Scientist: The target is the dATP/dGTP diphosphohydrolase MazZ domain-containing protein from Gammaproteobacteria.

Target sequence: MMREDTYPGLEADDFGGMTPIGNTIRDAWAFGLLPEGETCGGWTLRALQRVHEQVVAVWEDCEYDTARLPAEWRAAHERIHMAAIARALELGWKPEERELPPVPKPGGRD

Starting binder: MDPYEEMYRSVEPHVTPKERRAFERLLRELRAARRAGDGDRAFRAADRIISLANIVELRVAFAQ

This is the structural model for those sequences.
């Protein structure tokens, strides 16, 4: 992965961002490091690396335990993550057979 | 091998001590949830394992 390459944006990423970069962007929204809704389209991978480093610093401070996040960030993280799963399912994402996500209340699709 | 244990094994050489403890805790939580038949708890643990593996994978990718 070359750092000069650019990211196509969350909407162009697999299943709306069910990827390591998509995970970083969503955590950055939850932790106030990026404005929620910023899809990072056209950002260099070097710039995304800097975001990733900031996200990791937050996780390090809470020992990777969501229960230790400040309450506002924990709530945002839960909301953002569940919305991402719901969108991925609409796009045809197939989760692991053994651990299925909680069923949101969507319009449903086969 | 369980896919979540396999995920941990694939990134294990690159984890920090805090990440190692988190993986081990989450794998214990997943196994306990499966034994209890608790699908919500199992999903949440598995989801956190995937997210943690993504963090480590991305750190490795950026280091190259």

Colleague: The structures and binding effects are all model predictions, so experiments might show something different.

Scientist: What do Lys18 to Leu and Phe62 to His together do to binding? The binder's Lys18 forms a salt bridge with target Glu60 and touches Glu63 and Tyr64. Phe62 rests against target Leu45, Leu48, Gln49 and His52.

Colleague: Predicted binding becomes much weaker, and the variant has no reliable placement on the target. Losing a charge pair and putting a polar ring against leucines could both hurt, but their effects can't be separated.

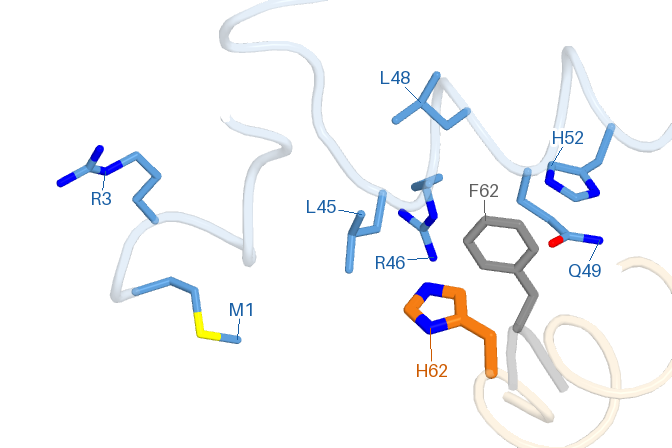
Phe62 to His near target Leu45, Leu48, Gln49 and His52, with the old side chain gray, the new one orange and target residues blue. In every panel, a dashed line is a polar contact in that particular model; the discussion ignores those that don't recur across predictions.

Scientist: Suppose we swap Arg34 to Val, where the binder makes no lasting contact. Is that an upgrade?

Colleague: No, more of a wash in the predictions. Valine doesn't engage the target either, and new contacts elsewhere with target Pro101 and Val103 bring no clear benefit.

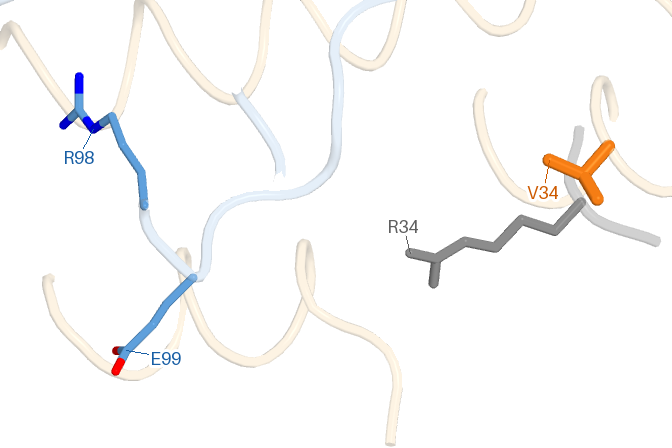
Arg34 to Val, with target Arg98 and Glu99.

Scientist: Ile55 lies against the target's His52, Trp59 and Tyr64. Is Ile55 to Val better, worse or a tie?

Colleague: Far worse, as modelled. Valine touches target His52 and Val56 but no longer reaches Trp59 or Tyr64, and the binder's Lys18 loses its bridge to Glu60. Valine is just one carbon smaller, but that reach into the aromatic patch seems to matter.

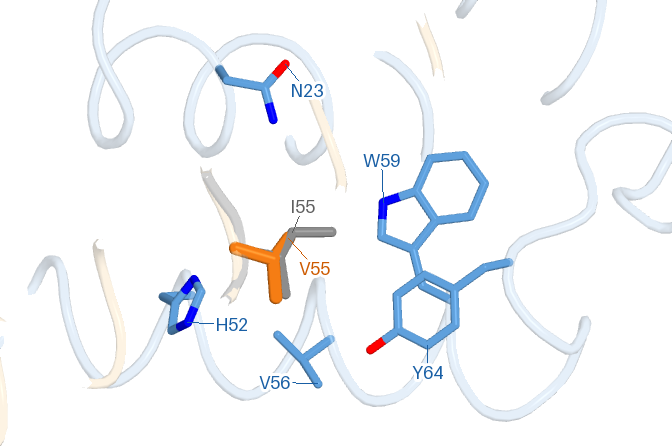
Ile55 to Val, with target His52, Val56, Trp59 and Tyr64.

Scientist: Would Phe62 to Lys beat the parent, still our starting design? It replaces the ring beside target Leu45 and Leu48.

Colleague: Probably not; it is predicted to fall far short, with no dependable binding position. Both variants lacking Phe62 fare badly, which suggests this patch wants a hydrophobic partner. A charge is costly to bury against leucines.

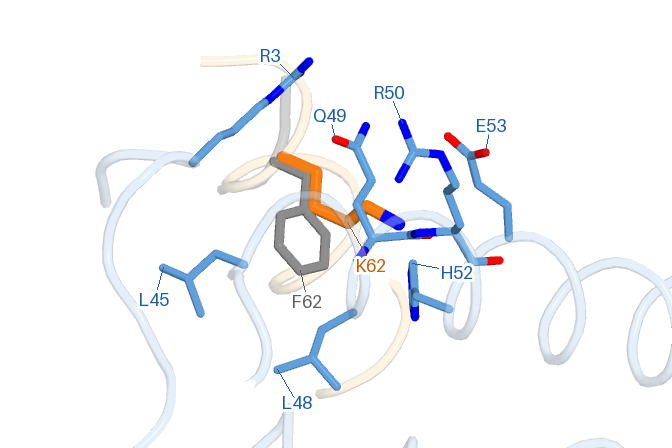
Phe62 to Lys, laid onto the parent's pose, with target Leu45, Leu48, Gln49 and His52.

Scientist: True or false: Met7 to Ile, at a position in the binder's first helix with no steady target contact, strengthens binding.

Colleague: True, predicted binding improves, and this variant becomes the parent. Isoleucine makes no steady contact either, so the interface doesn't explain the gain.

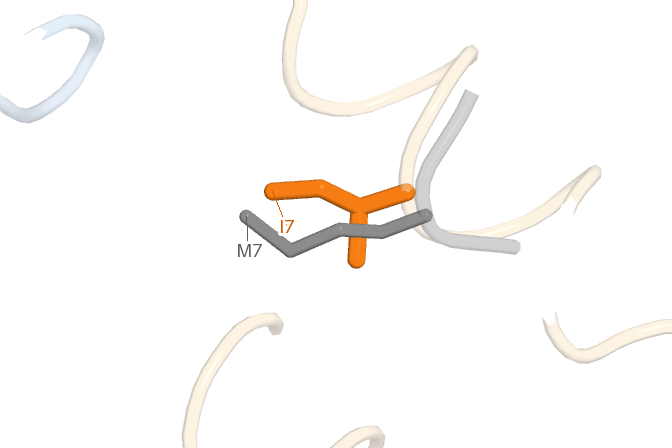
Met7 to Ile, with no target residue close enough to draw.

Scientist: Ser51 only grazes the target's Asn23 and His81. What is the consequence of Ser51 to Phe?

Colleague: Binding is predicted to weaken sharply. The ring meets target Asn23, Asp27 and Trp59, but the binder's Thr16 loses its hydrogen bond to Glu60, and Lys18 its salt bridge. A bulky group in this partly polar spot may push the binder out of its fit.

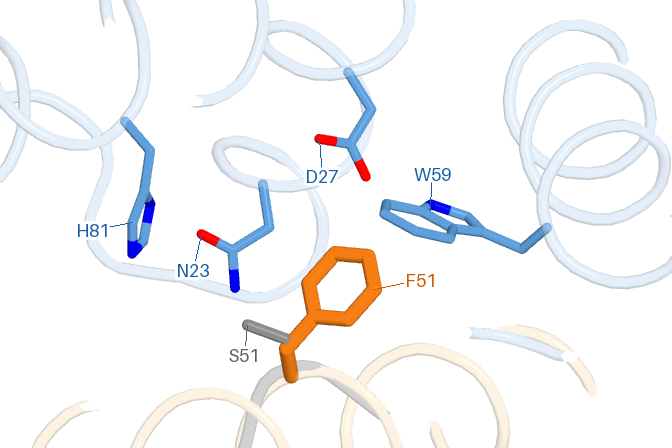
Ser51 to Phe, with target Asn23, Asp27, Trp59 and His81.

Scientist: Would Glu19 to Leu with Asn54 to Met be an upgrade? The binder's Glu19 hydrogen-bonds to target Tyr64 and sits near the like-charged Glu60. Asn54 touches target Pro20 and Asn23.

Colleague: Yes, a predicted upgrade, and both mutations pass into the parent. Leu19 stays against Tyr64, Met54 extends its contacts to target Thr19, and the binder's Arg48 gains a hydrogen bond to Tyr64's backbone. Less repulsion or broader nonpolar contact could be responsible.

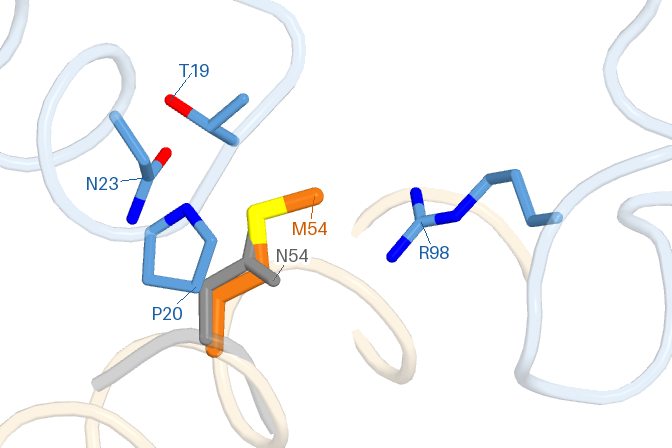
Asn54 to Met, with target Thr19, Pro20 and Asn23.

Scientist: How would you tag Lys18 to Tyr with Ile55 to Met: better, worse or tie? Here Lys18 hydrogen-bonds to target Glu60's backbone, and Ile55 contacts Trp59 and Tyr64.

Colleague: Worse, by prediction. Tyr18 keeps target Glu63 and Tyr64 but loses Glu60, while Met55 keeps both aromatics and adds Val56. The binder shifts, and its Arg48 lets go of Tyr64's backbone. Either the lost positive charge or the altered shape at 55 might be the cause.

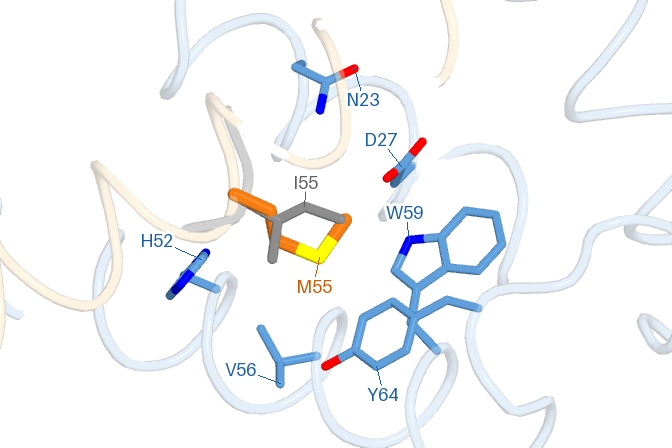
Ile55 to Met, with target Val56, Trp59 and Tyr64.

Scientist: Would a variant with Ala46 to Phe and Arg48 to Gln beat the parent? Ala46 has no steady contact, while Arg48 lies along target Trp59 and Thr66 and bonds to Tyr64's backbone.

Colleague: Probably not; it is expected to fall short. Phe46 reaches target Trp93 and Val103, and Gln48 hydrogen-bonds to Thr66, but position 48 loses Trp59 and Tyr64, and the binder moves. Glutamine may be too short, or the new ring may displace the helix.

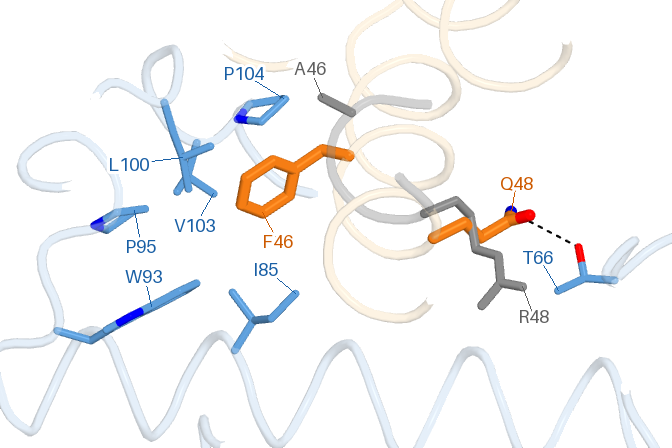
Ala46 to Phe and Arg48 to Gln, with target Thr66, Trp93 and Val103.

Scientist: True or false: Ala53 to Ser strengthens binding. That alanine has no regular partner on the target.

Colleague: False; modelled binding is essentially unchanged. Serine finds no partner either, so its hydroxyl seems to add little.

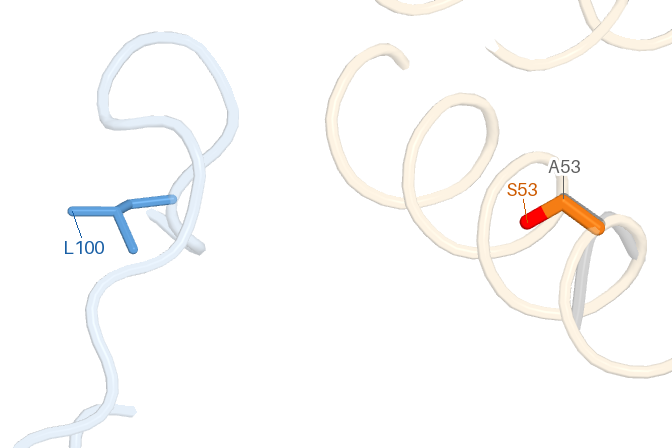
Ala53 to Ser, with target Leu100.

Scientist: The binder's Glu6 is also free of steady contact. What does Glu6 to Arg do?

Colleague: Predicted binding stays about the same. Arginine doesn't settle against the target, which is probably why reversing the charge matters so little.

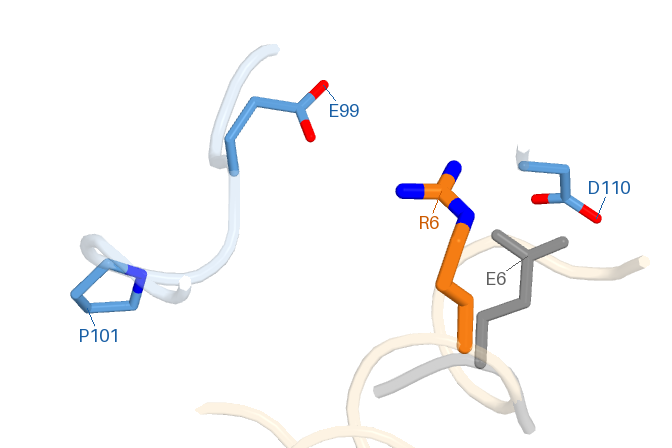
Glu6 to Arg, with target Glu99, Pro101 and Asp110.

Scientist: Suppose we try Asp40 to His, where the aspartate doesn't reliably reach the target. An upgrade?

Colleague: No, the predictions make it a wash. His40 and the binder's Phe43 pick up target Pro101, while its Arg25 loses a hydrogen bond to Tyr64's backbone. These small changes may offset each other.

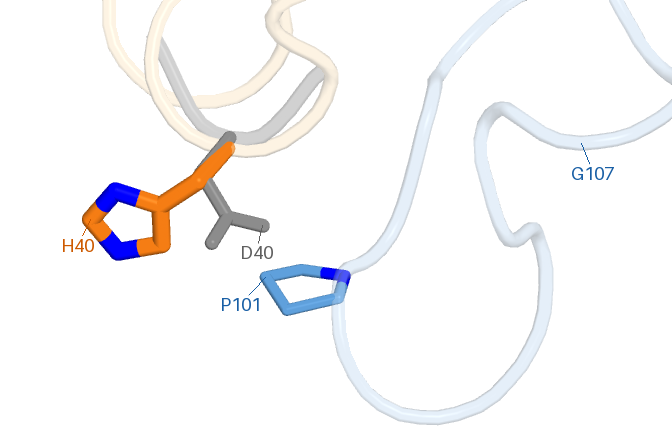
Asp40 to His, with target Pro101 and Gly107.

Scientist: Asp47 hydrogen-bonds to the target's His81. Better, worse or tie for Asp47 to Met?

Colleague: Better, as computed, and it becomes the parent. Methionine gives up His81 and nestles against target Ile85, Trp93 and Pro95. The binder shifts: its Pro3 and Tyr4 meet target Glu96, and Arg44 pairs with Glu78, though Thr16 loses Glu60. Covering that hydrophobic patch with a flexible nonpolar chain apparently outweighs the lost hydrogen bonds.

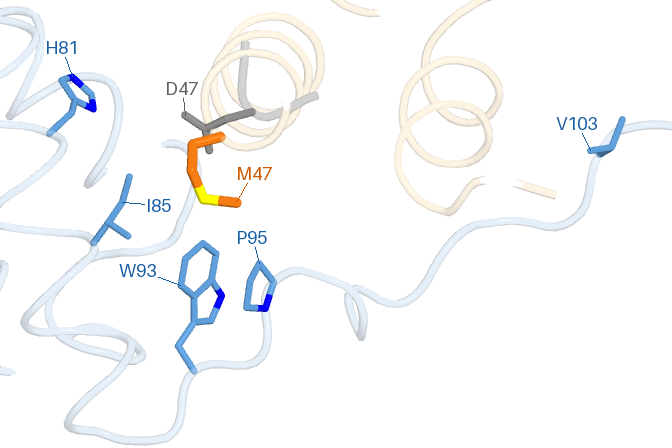
Asp47 to Met, with target His81, Ile85, Trp93 and Pro95.

Scientist: Would Tyr4 to Phe plus Leu52 to Met beat this parent? Tyr4 leans on target Glu96, and Leu52 on Tyr64.

Colleague: Probably not; they are predicted to be even. Phe4 retains Glu96, suggesting the hydroxyl is dispensable, while Met52 only brushes Tyr64, with no evident net cost.

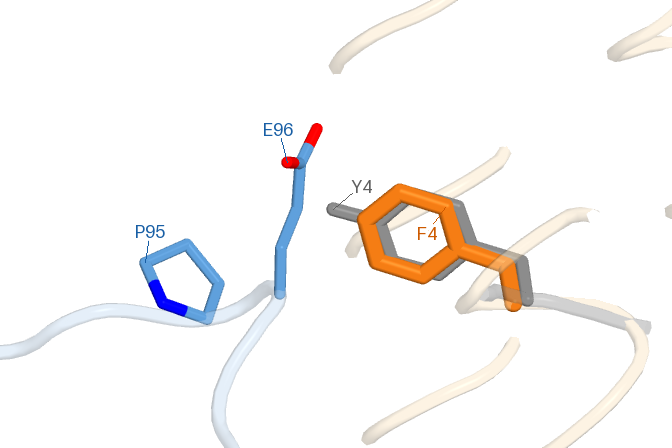
Tyr4 to Phe, with target Pro95 and Glu96.

Scientist: True or false: Leu19 to Glu with Leu58 to Ala strengthens binding. Leu19 touches target Tyr64, and Leu58 touches Pro20, Ile21 and His52.

Colleague: False; predicted binding is essentially unchanged. Glu19 regains its hydrogen bond to Tyr64, the binder's Arg48 loses its own, and Ala58 keeps only His52. Tolerating glutamate again hints that Met54 drove the earlier paired gain, but other residues differ now, so that is uncertain.

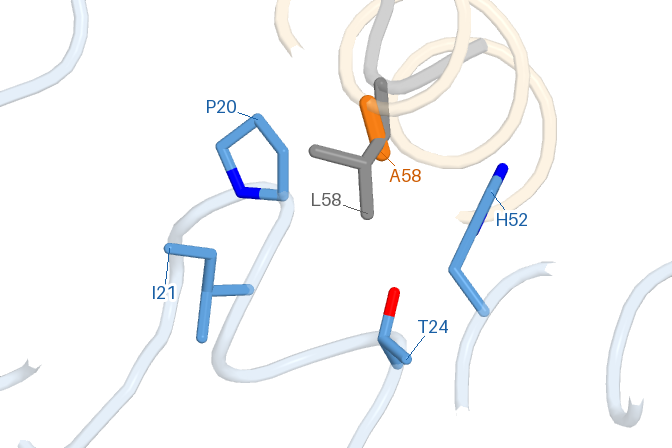
Leu58 to Ala, with target Pro20, Ile21, Thr24 and His52.

Scientist: In this parent, Glu6 rests against target Leu100. What follows from Glu6 to Leu?

Colleague: No real change in expected binding. Leucine might seem a natural partner for Leu100, yet it makes no steady contact, so that interaction is probably peripheral.

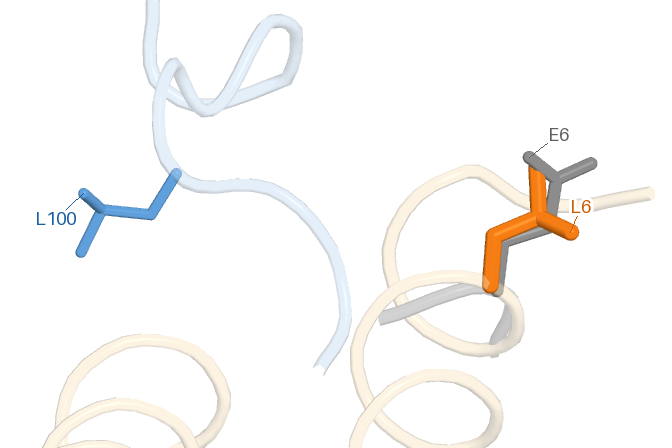
Glu6 to Leu, with target Leu100.

Scientist: Ile7 now just skims target Arg98. Is Ile7 to Val an upgrade?

Colleague: No, a predicted wash. Valine skims Arg98 too. Removing a carbon here probably gives up little contact, in contrast to position 55.

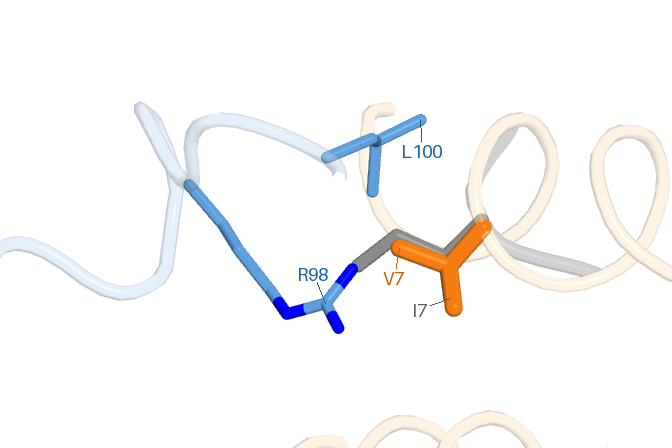
Ile7 to Val, with target Arg98 and Leu100.

Scientist: How would you tag Glu6 to Arg on the current parent, with the glutamate against target Leu100?

Colleague: A tie in the predictions. Arginine has only glancing contact with target Arg98 and Glu99. Acidic, basic and nonpolar residues all appear interchangeable here.

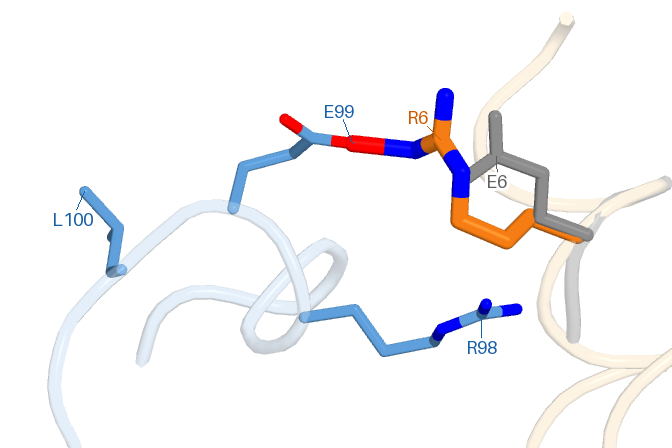
Glu6 to Arg, with target Arg98, Glu99 and Leu100.

Scientist: Would Leu58 to Ala alone beat the parent? That leucine covers target Pro20, Ile21 and His52.

Colleague: Probably not; they come out even as modelled. Alanine keeps only His52, so the leucine's other contacts seem expendable. This also suggests that restoring Glu19 was roughly neutral.

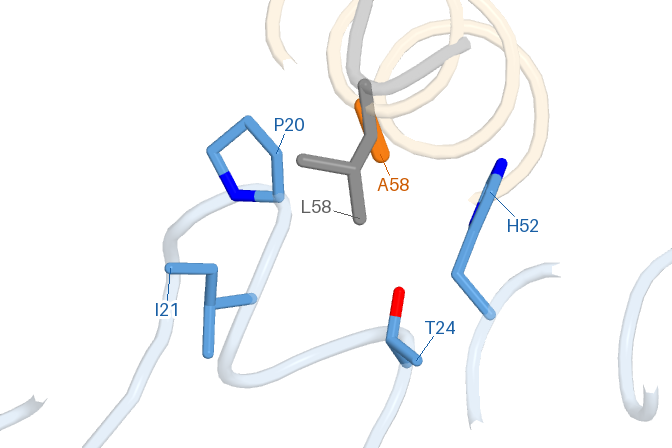
Leu58 to Ala, with target Pro20, Ile21, Thr24 and His52.

Scientist: Which design is best overall?

Colleague: The one carrying Met7 to Ile, Glu19 to Leu, Asp47 to Met and Asn54 to Met. It is predicted to bind far better than the starting design, with a confidently modelled interface.

Its sequence: MDPYEEIYRSVEPHVTPKLRRAFERLLRELRAARRAGDGDRAFRAAMRIISLAMIVELRVAFAQ

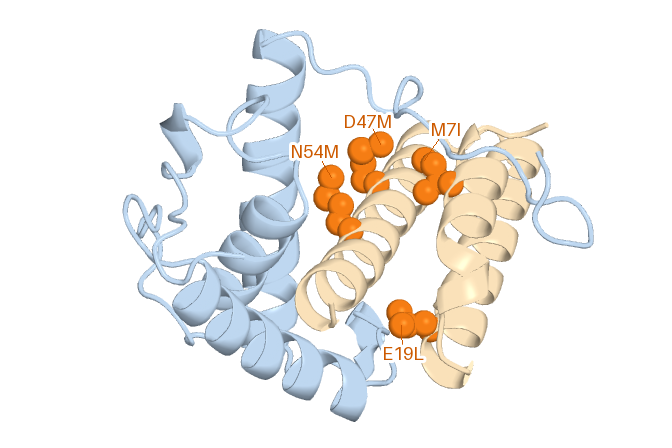
The final complex, with the target pale blue, the binder pale orange and side chains that differ from the start as orange spheres.

Scientist: So what does this target want from a binder?

Colleague: The predictions favor hydrophobic side chains along the binder's third helix, each suited to its patch: Phe62 against target Leu48, Gln49 and His52, Ile55 reaching Trp59 and Tyr64, and Met47 against Ile85, Trp93 and Pro95. Met54 beside target Pro20 looks useful too, though it was never tested alone.

Around these, they favor keeping the binder's Lys18 by target Glu60 and Arg48 by Trp59 and Tyr64, although both were changed only in pairs. The binder's Arg25, Arg44 and Glu57 form salt bridges with target Asp65, Glu78 and Arg98, but their value is untested.

They argue against lysine at binder position 62, shortening 55 to valine, and a bulky ring at 51, where serine ends up hydrogen-bonded to target Asn23. Binder positions 6, 34, 40, 53 and 58 tolerate the replacements tried, and isoleucine or valine serves at 7. Extra contact alone doesn't promise stronger predicted binding, especially when a larger side chain disturbs the existing fit.